Engineer: A phenylalanine on a helix offers an aromatic landing spot on our target, the Activator of Hsp90 ATPase homologue 1/2-like C-terminal domain-containing protein from Rhodobacterales.

The target sequence is: MTSHTIEKTLILAAPPDQVWSFLTQPEKLAIWFHRPGAALDQPGPFWMPGEDGEPLVWGEVTQADAPQRLHYTFTARPMGGLITEVTWTLTGVEAGTRLHLRHDGIPSGAEAFGLLTAFDSGWDDHLIRFRKAFATD

The starting minibinder is: SEFFIGMTPKEVLQMLKELYRFVTAFPYSEKSKKKMIKQLRKMLRYYSKDPENPEYRKIIKLIKKVIRELQ

Modelled complex:
């Protein structure tokens, strides 16, 4: 009982391989999240700059099973060295793709409100932009 | 009812410092900032009922600092 989890689910009117490209390709990630230096489609380290050009987000891709599952560790500048885990799962459905986000490793306890609020709000903001990228007629 | 009422002043200060670091490092939407400010104002009203408490004064000061960053 030492951590919290954030989960989000979207239904996207696009096939899994197209949604996968938005999770892994730098120019696609730049539309809704942050631009990495290299694609997140194979195991290995990554980093993403903030507006000042300095590292803001970094981690290591540990699993990239295209187009179904992406897992990486997640650390950001304000996290004081805390390492968390992000898992994206894509499932083909009749309407397109069900995309599931799971963010694990957030410290438990009453004092975790600051981290929980920051992560939950941040993911909501990002996923609004993500959903808009697939809102085509 | 409110999550922070069961927290010690030290825990509240730690939580606010963590939130401050995030709001200075990441751009948040206006919707998210409004939600954060609403919750912070609830906390501010609570602690301002005893403004002579030295620990509450630290909390009040930090709440105001976070709100300024969000505005």
């Amino acid at each position: 009982m030492t951590s919290h989890t954030i989960e989000k689910t979207l239904i996207l009117a696009a096939p899994p391989d197209q949604v996968w490209s938005f999770l892994t390709q730098p120019e696609k990630l730049a539309i809704w999240f942050h631009r990495p230096g290299a694609a997140l489609d194979q195991p290995g380290p990554f980093w993403m700059p903030g507006e000042d050009g300095e590292p803001l987000v970094w981690g290591e891709v540990t699993q990239a099973d295209a187009p179904q599952r992406l897992h990486y560790t997640f650390t950001a500048r304000p996290m004081g060295g805390l390492i968390t885990e992000v898992t994206w799962t894509l499932t083909g459905v009749e309407a397109g793709t069900r995309l599931h986000l799971r963010h694990d490793g957030i410290p438990s306890g009453a004092e975790a409100f600051g981290l929980l609020t920051a992560f939950d709000s941040g993911w909501d903001d990002h996923l609004i932009r993500f959903r808009k990228a697939f809102a085509t007629d | 009812s409110e999550f922070f009422i069961g927290m010690t002043p030290k825990e509240v200060l730690q939580m606010l410092k963590e939130l401050y670091r995030f709001v200075t490092a990441f751009p948040y939407s206006e919707k998210s900032k409004k939600k954060m400010i609403k919750q912070l104002r609830k906390m501010l009203r609570y602690y301002s009922k005893d403004p002579e408490n030295p620990e509450y004064r630290k909390i009040i000061k930090l709440i105001k600092k976070v709100i300024r960053e969000l505005q």

How do they meet?

Analyst: That phenylalanine is the target's F113, touched by binder F3 and M15. Binder F22 and F26 lie against a hydrophobic patch around the target's P78, while binder S29 and S32 hydrogen-bond to its D125. Every structure and binding effect here is inferred by computation, and none is measured. The binder has 71 residues, so higher numbers always belong to the target.

Engineer: Each step mutates the reference, the best binder so far. What happens with E to D at position 18 and S to P at position 32?

Analyst: Computed binding goes down. D18, in the first helix, still touches the target's L115, but P32, in the second, loses serine's hydrogen bond to D125. Proline has no donor to offer, a plausible cause, though the pairing leaves that unproven.

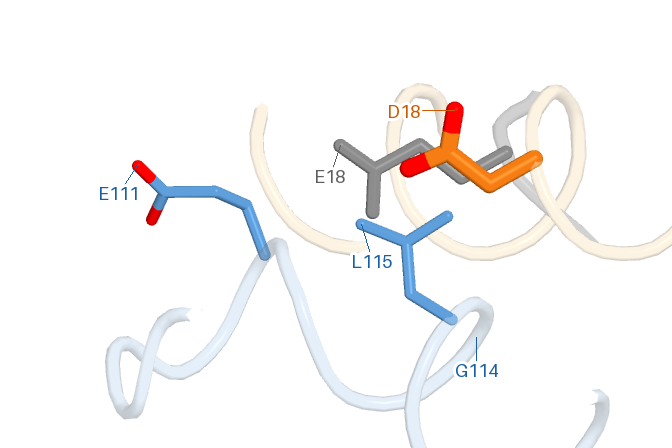
E to D at position 18 near the target's E111, G114 and L115, with the old side chain gray, the new one orange and target residues blue. The close-ups each come from a single predicted structure, whose polar contacts are dashed; only those that persist from model to model count as bonds in the text.

Engineer: And E to M at position 18, with P to A at position 27?

Analyst: The pair is predicted to be harmless. M18 keeps L115 and also reaches the target's E111 and G114, for no net benefit. Loop position 27 only grazes D125 with either side chain. The reference stays.

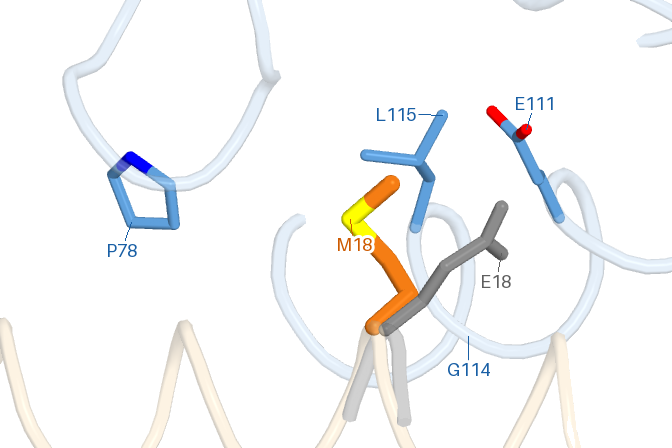
E to M at position 18 beside the target's E111, G114 and L115.

Engineer: What about M to I at position 7 and E to K at position 18?

Analyst: Together they lower computed binding. I7, in the opening loop, keeps the contact with the target's A110, and K18 touches E111 as well as L115. Lysine beside glutamate looks attractive, so the contacts don't explain the decline.

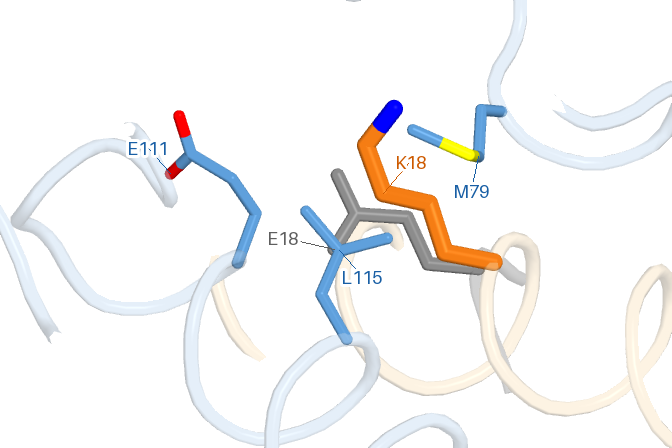
E to K at position 18 near the target's M79, E111 and L115.

Engineer: How does M to A at position 15 fare?

Analyst: Computed binding goes up, and this becomes the reference. A15, in the first helix, retains F113 and adds E111, while binder L19 now meets the target's T117. The smaller side chain may let the helix settle closer.

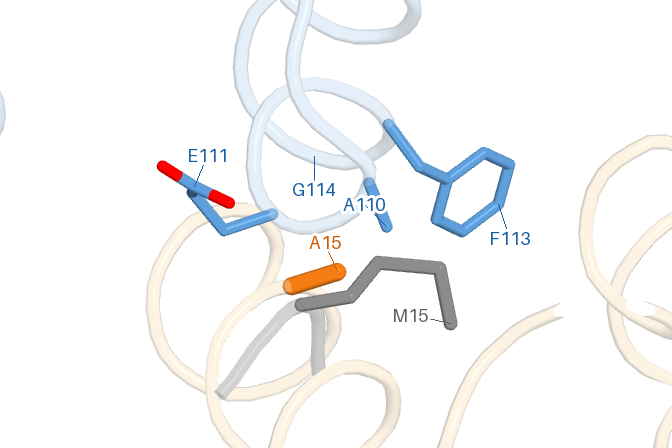
M to A at position 15 with the target's A110, E111, F113 and G114.

Engineer: Next, A to G at position 25 and S to V at position 29?

Analyst: They are predicted to be very harmful, and no reliable bound arrangement emerges. In the reference, binder A25 rests on P78, and S29 bonds to D125 through both backbone and side chain. Glycine removes a methyl and can loosen a helix, while valine lacks the hydroxyl. Either could matter.

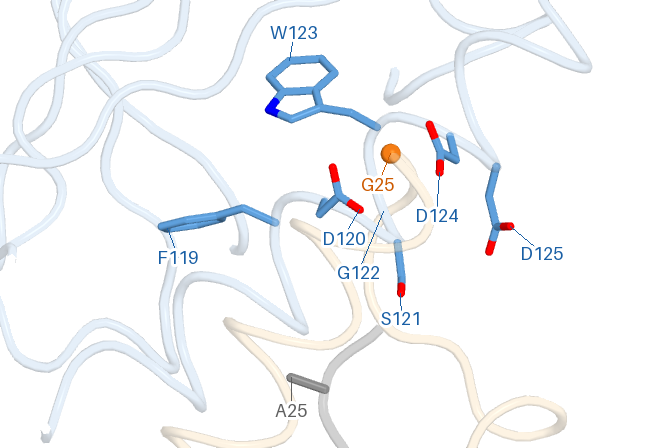
A to G at position 25, with the variant laid onto the earlier design's pose and target residues F119 through D125 drawn.

Engineer: What does M to L at position 36 do?

Analyst: It sends computed binding down. M36 reaches from the second helix to the target's T117, whereas L36 merely brushes T117 and S121. Binder L19 also loses T117, and Y28 stops packing against A118. Branched leucine probably lacks the necessary reach.

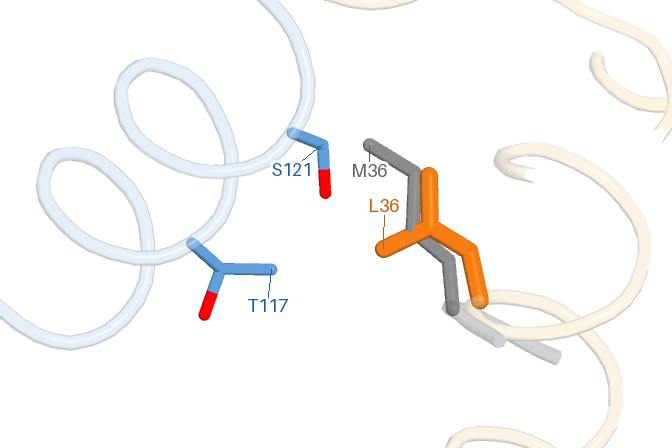
M to L at position 36 beside the target's T117 and S121.

Engineer: Take R to Q at position 21 with Y to P at position 28.

Analyst: Computed binding drops sharply, leaving no trustworthy pose. In the reference, binder R21 bonds to the backbone of P78, and Y28 bonds to the backbone of A118 while lying against A118, S121 and G122. Glutamine is shorter than arginine, and proline cannot replace tyrosine's aromatic face or hydroxyl. Their separate costs are unknown.

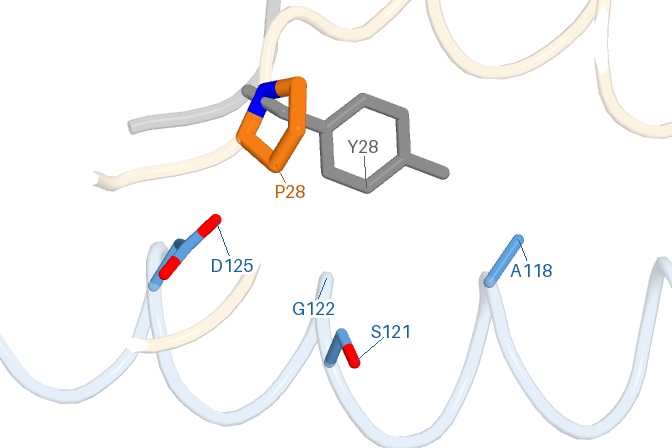
Y to P at position 28 with the target's A118, S121, G122 and D125.

Engineer: And M to F at position 7?

Analyst: The prediction is that it's harmful. F7 keeps the target's A110 and adds G109, so the contacts offer no explanation. Touching more of the target is not automatically better.

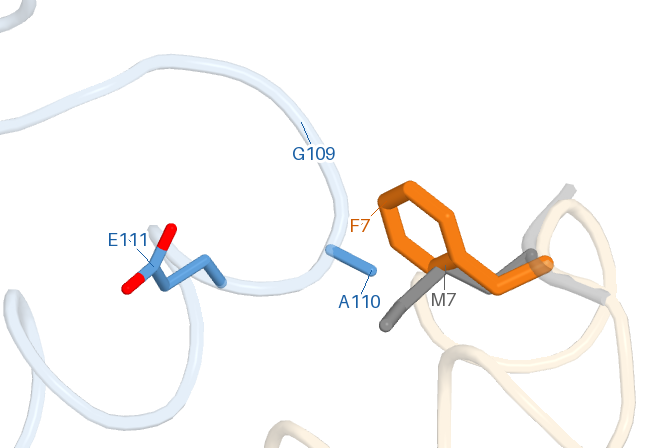
M to F at position 7 near the target's G109, A110 and E111.

Engineer: How about F to P at position 3 and F to M at position 22?

Analyst: Computed binding falls. P3, in the opening loop, hardly reaches F113. M22, in the first helix, keeps the target's P78, L115, A118 and F119 but loses M79, and binder L19 leaves T117. Broad rings may cover these hydrophobic surfaces better, although neither mutation is isolated.

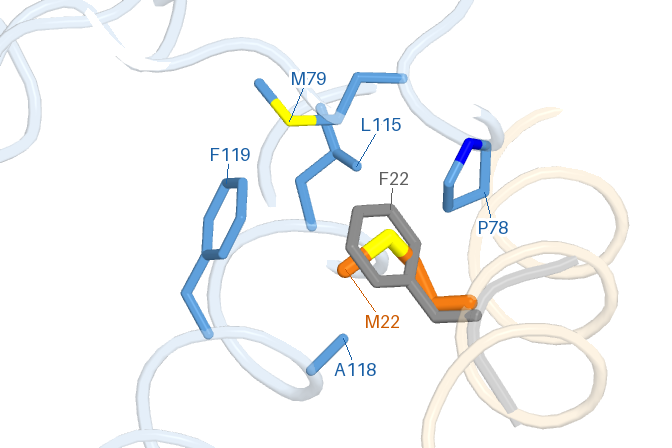
F to M at position 22 among the target's P78, M79, L115, A118 and F119.

Engineer: What comes of M to A at position 43?

Analyst: That mutation is predicted to be harmful. In the reference, M43 extends from the second helix to F113, and alanine makes no lasting target contact. Binder F4 picks up F113, but L19 and M36 both lose T117. The long side chain seems to support packing beyond its own position.

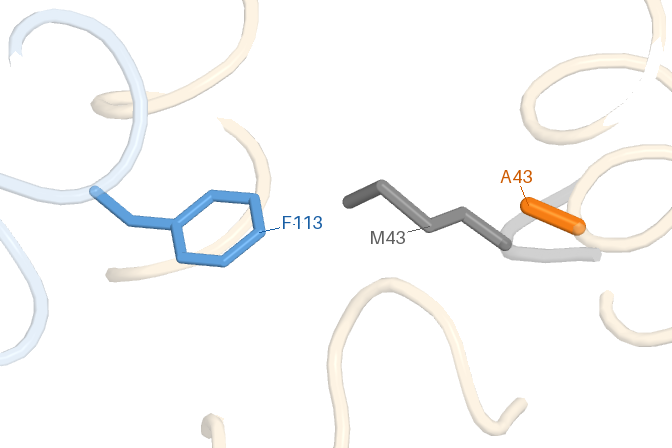
M to A at position 43 with the target's F113.

Engineer: And E to M at position 11?

Analyst: Computed binding holds level, so the reference stands. Binder E11, in the first helix, touches A110 and sits near the like-charged E111. Methionine removes that charge and packs against E111 instead, which suggests the repulsion costs little or its relief is offset.

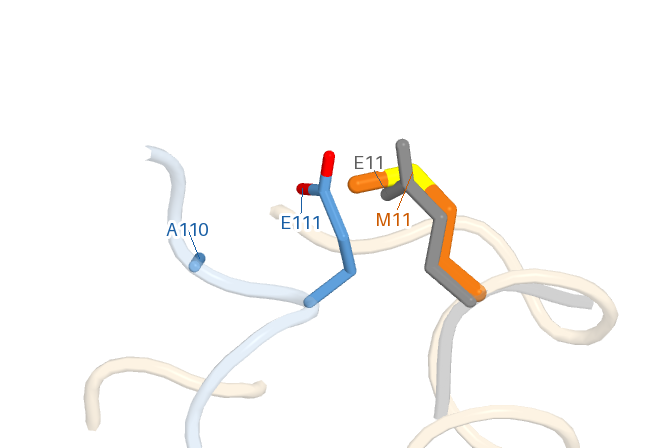
E to M at position 11 beside the target's A110 and E111.

Engineer: What of L to W at position 19 with S to V at position 29?

Analyst: Down goes computed binding, by a lot. W19 spreads from T117 onto the target's G114 and A118. V29 keeps the backbone bond to D125 and touches R129, but loses the side-chain bond. Binder Y28 also gives up its hold on A118, and R21 its packing against P78. Tryptophan's bulk, the missing hydroxyl, or both may be responsible.

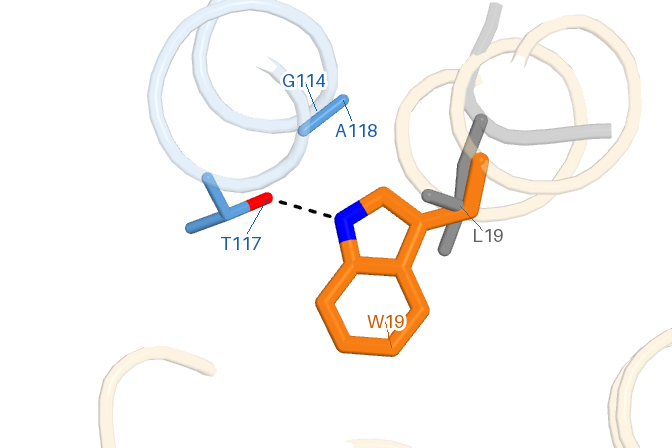
L to W at position 19 with the target's G114, T117 and A118.

Engineer: Now P to I at position 27 and M to I at position 43?

Analyst: The combination is predicted to be harmful. I27 finds the target's E51, a charged partner for a greasy side chain, and I43 has no stable contact with F113. That echoes alanine at 43, so insufficient reach is a reasonable suspect.

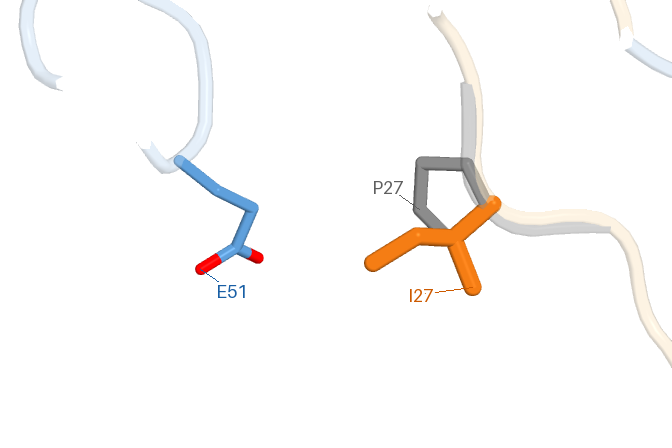
P to I at position 27 beside the target's E51.

Engineer: What follows from A to L at position 15 and S to A at position 29?

Analyst: Computed binding goes down steeply. L15 keeps F113 but loses E111, and binder L19 and M36 leave T117, consistent with bulk holding the helix away. A29 retains only the backbone bond to D125. Each replacement of S29 so far accompanies a large predicted loss, though always alongside another mutation.

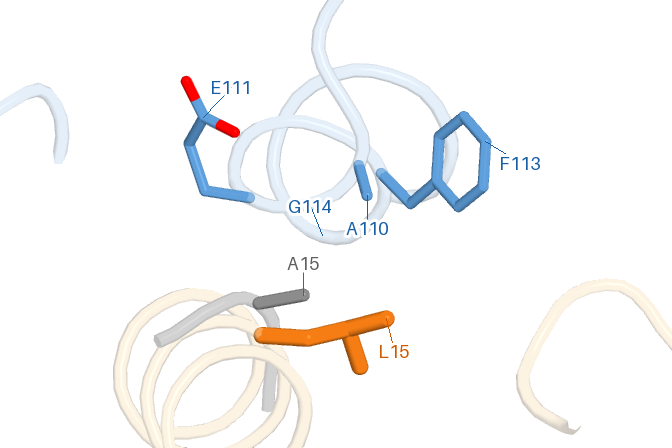
A to L at position 15 with the target's A110, E111, F113 and G114.

Engineer: Consider A to T at position 25 with F to M at position 26.

Analyst: They are predicted to be harmless, and the reference is unchanged. T25 keeps P78 and adds the target's R77. M26, in the loop, holds the target's L56 and P78 but loses its H34, V57 and A76. Both may be neutral, or a gain may cancel a loss.

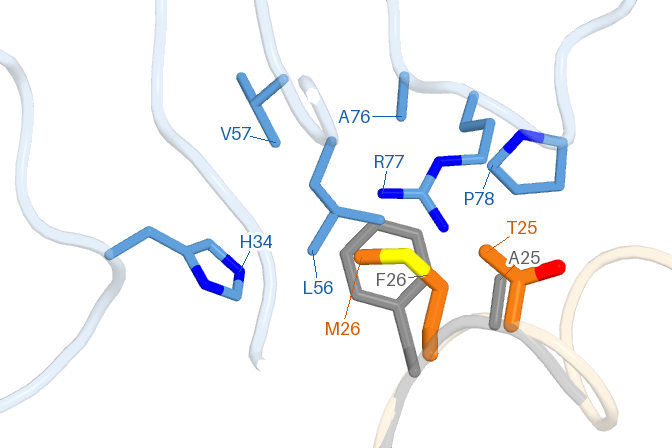
F to M at position 26 and A to T at position 25 near the target's H34, L56, V57, A76, R77 and P78.

Engineer: And E to V at position 69?

Analyst: Computed binding is essentially unmoved, and the mutation isn't kept. The position lies in the third helix, where neither side chain maintains contact with the target.

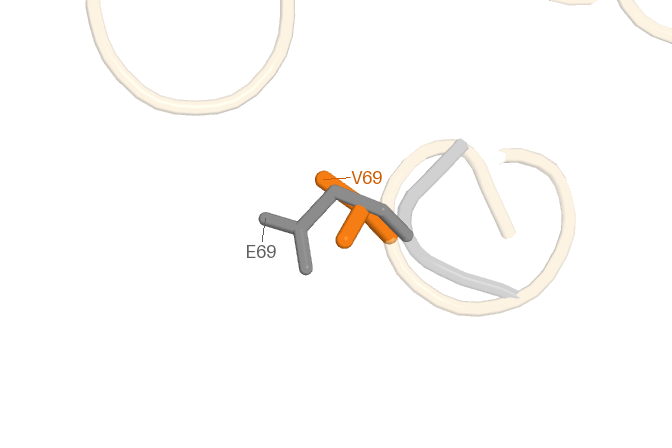
E to V at position 69, with no target residue close enough to be drawn.

Engineer: What about F to L at position 3 and A to G at position 25?

Analyst: The predicted harm is large. L3 falls away from F113, G25 only skims the target's L56 and P78, and the binder shifts. Its E18 loses L115, and its F26 loses the target's H34. Glycine at 25 again accompanies a steep fall, but the mutation at 3 may contribute.

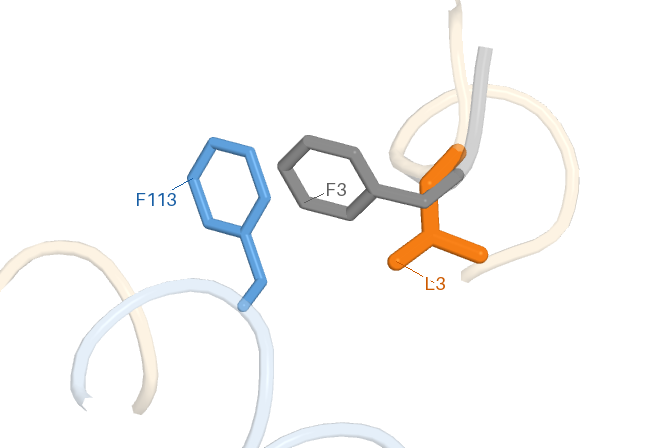
F to L at position 3 with the target's F113.

Engineer: And A to T at position 25 with Q to M at position 39?

Analyst: The pair is predicted to be helpful and becomes the reference. T25 still rests on P78, although binder F26 loses the target's V57. Q39, in the second helix, has no consistent target contact, whereas M39 packs against F113. Methionine suits an aromatic face, making this an appealing explanation, but neither mutation appears alone.

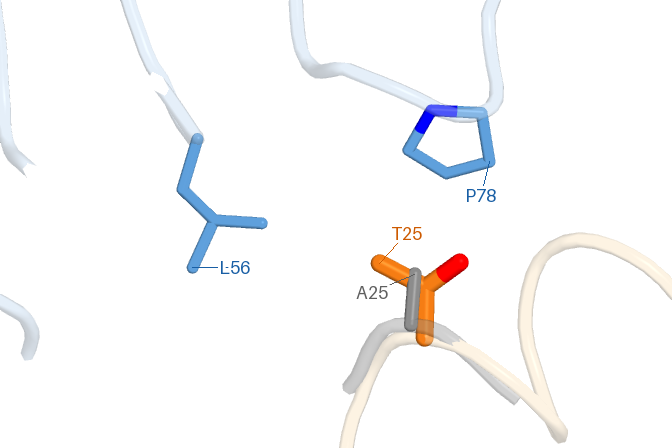
A to T at position 25 beside the target's L56 and P78.

Engineer: Which design is best overall?

Analyst: That last one, carrying M to A at position 15, A to T at position 25 and Q to M at position 39. Its computed binding is far above the start's, and its interface is modelled with confidence.

Its sequence is: SEFFIGMTPKEVLQALKELYRFVTTFPYSEKSKKKMIKMLRKMLRYYSKDPENPEYRKIIKLIKKVIRELQ

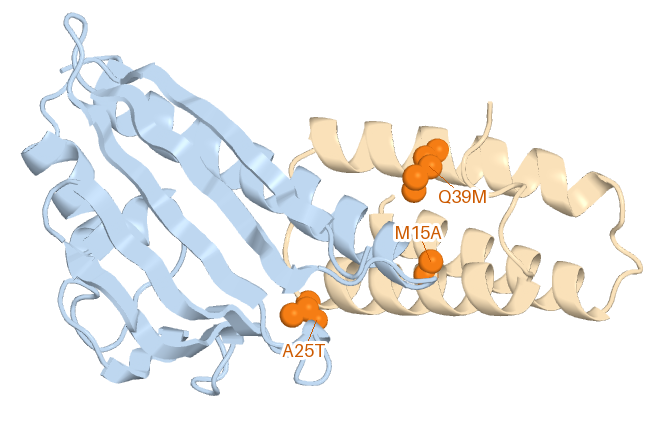
The final complex, with the target pale blue, the binder pale orange and side chains that differ from the start as orange spheres.

Engineer: So what does this target want from a binder?

Analyst: The predictions favor hydrophobic cover around its F113, from binder F3, M39 and M43, with a small alanine at 15. They also favor L19 and M36 against its T117. Single mutations support alanine at 15 and long methionines at 36 and 43 most directly.

Around the target's P78, the favored arrangement has aromatic F22, a hydrophobic residue at 26, and alanine or threonine at 25. Binder R21 and Y28 supply hydrogen bonds to the target's backbone, and serines at 29 and 32 offer hydroxyls to its D125. Evidence for these comes from paired mutations, so it is less certain.

The predictions argue against bulk at 15, phenylalanine at 7 and shorter side chains at 36 or 43. More tentatively, they disfavor tryptophan at 19, glycine at 25, proline at 28 or 32, and losing the ring at 3 or the hydroxyl at 29.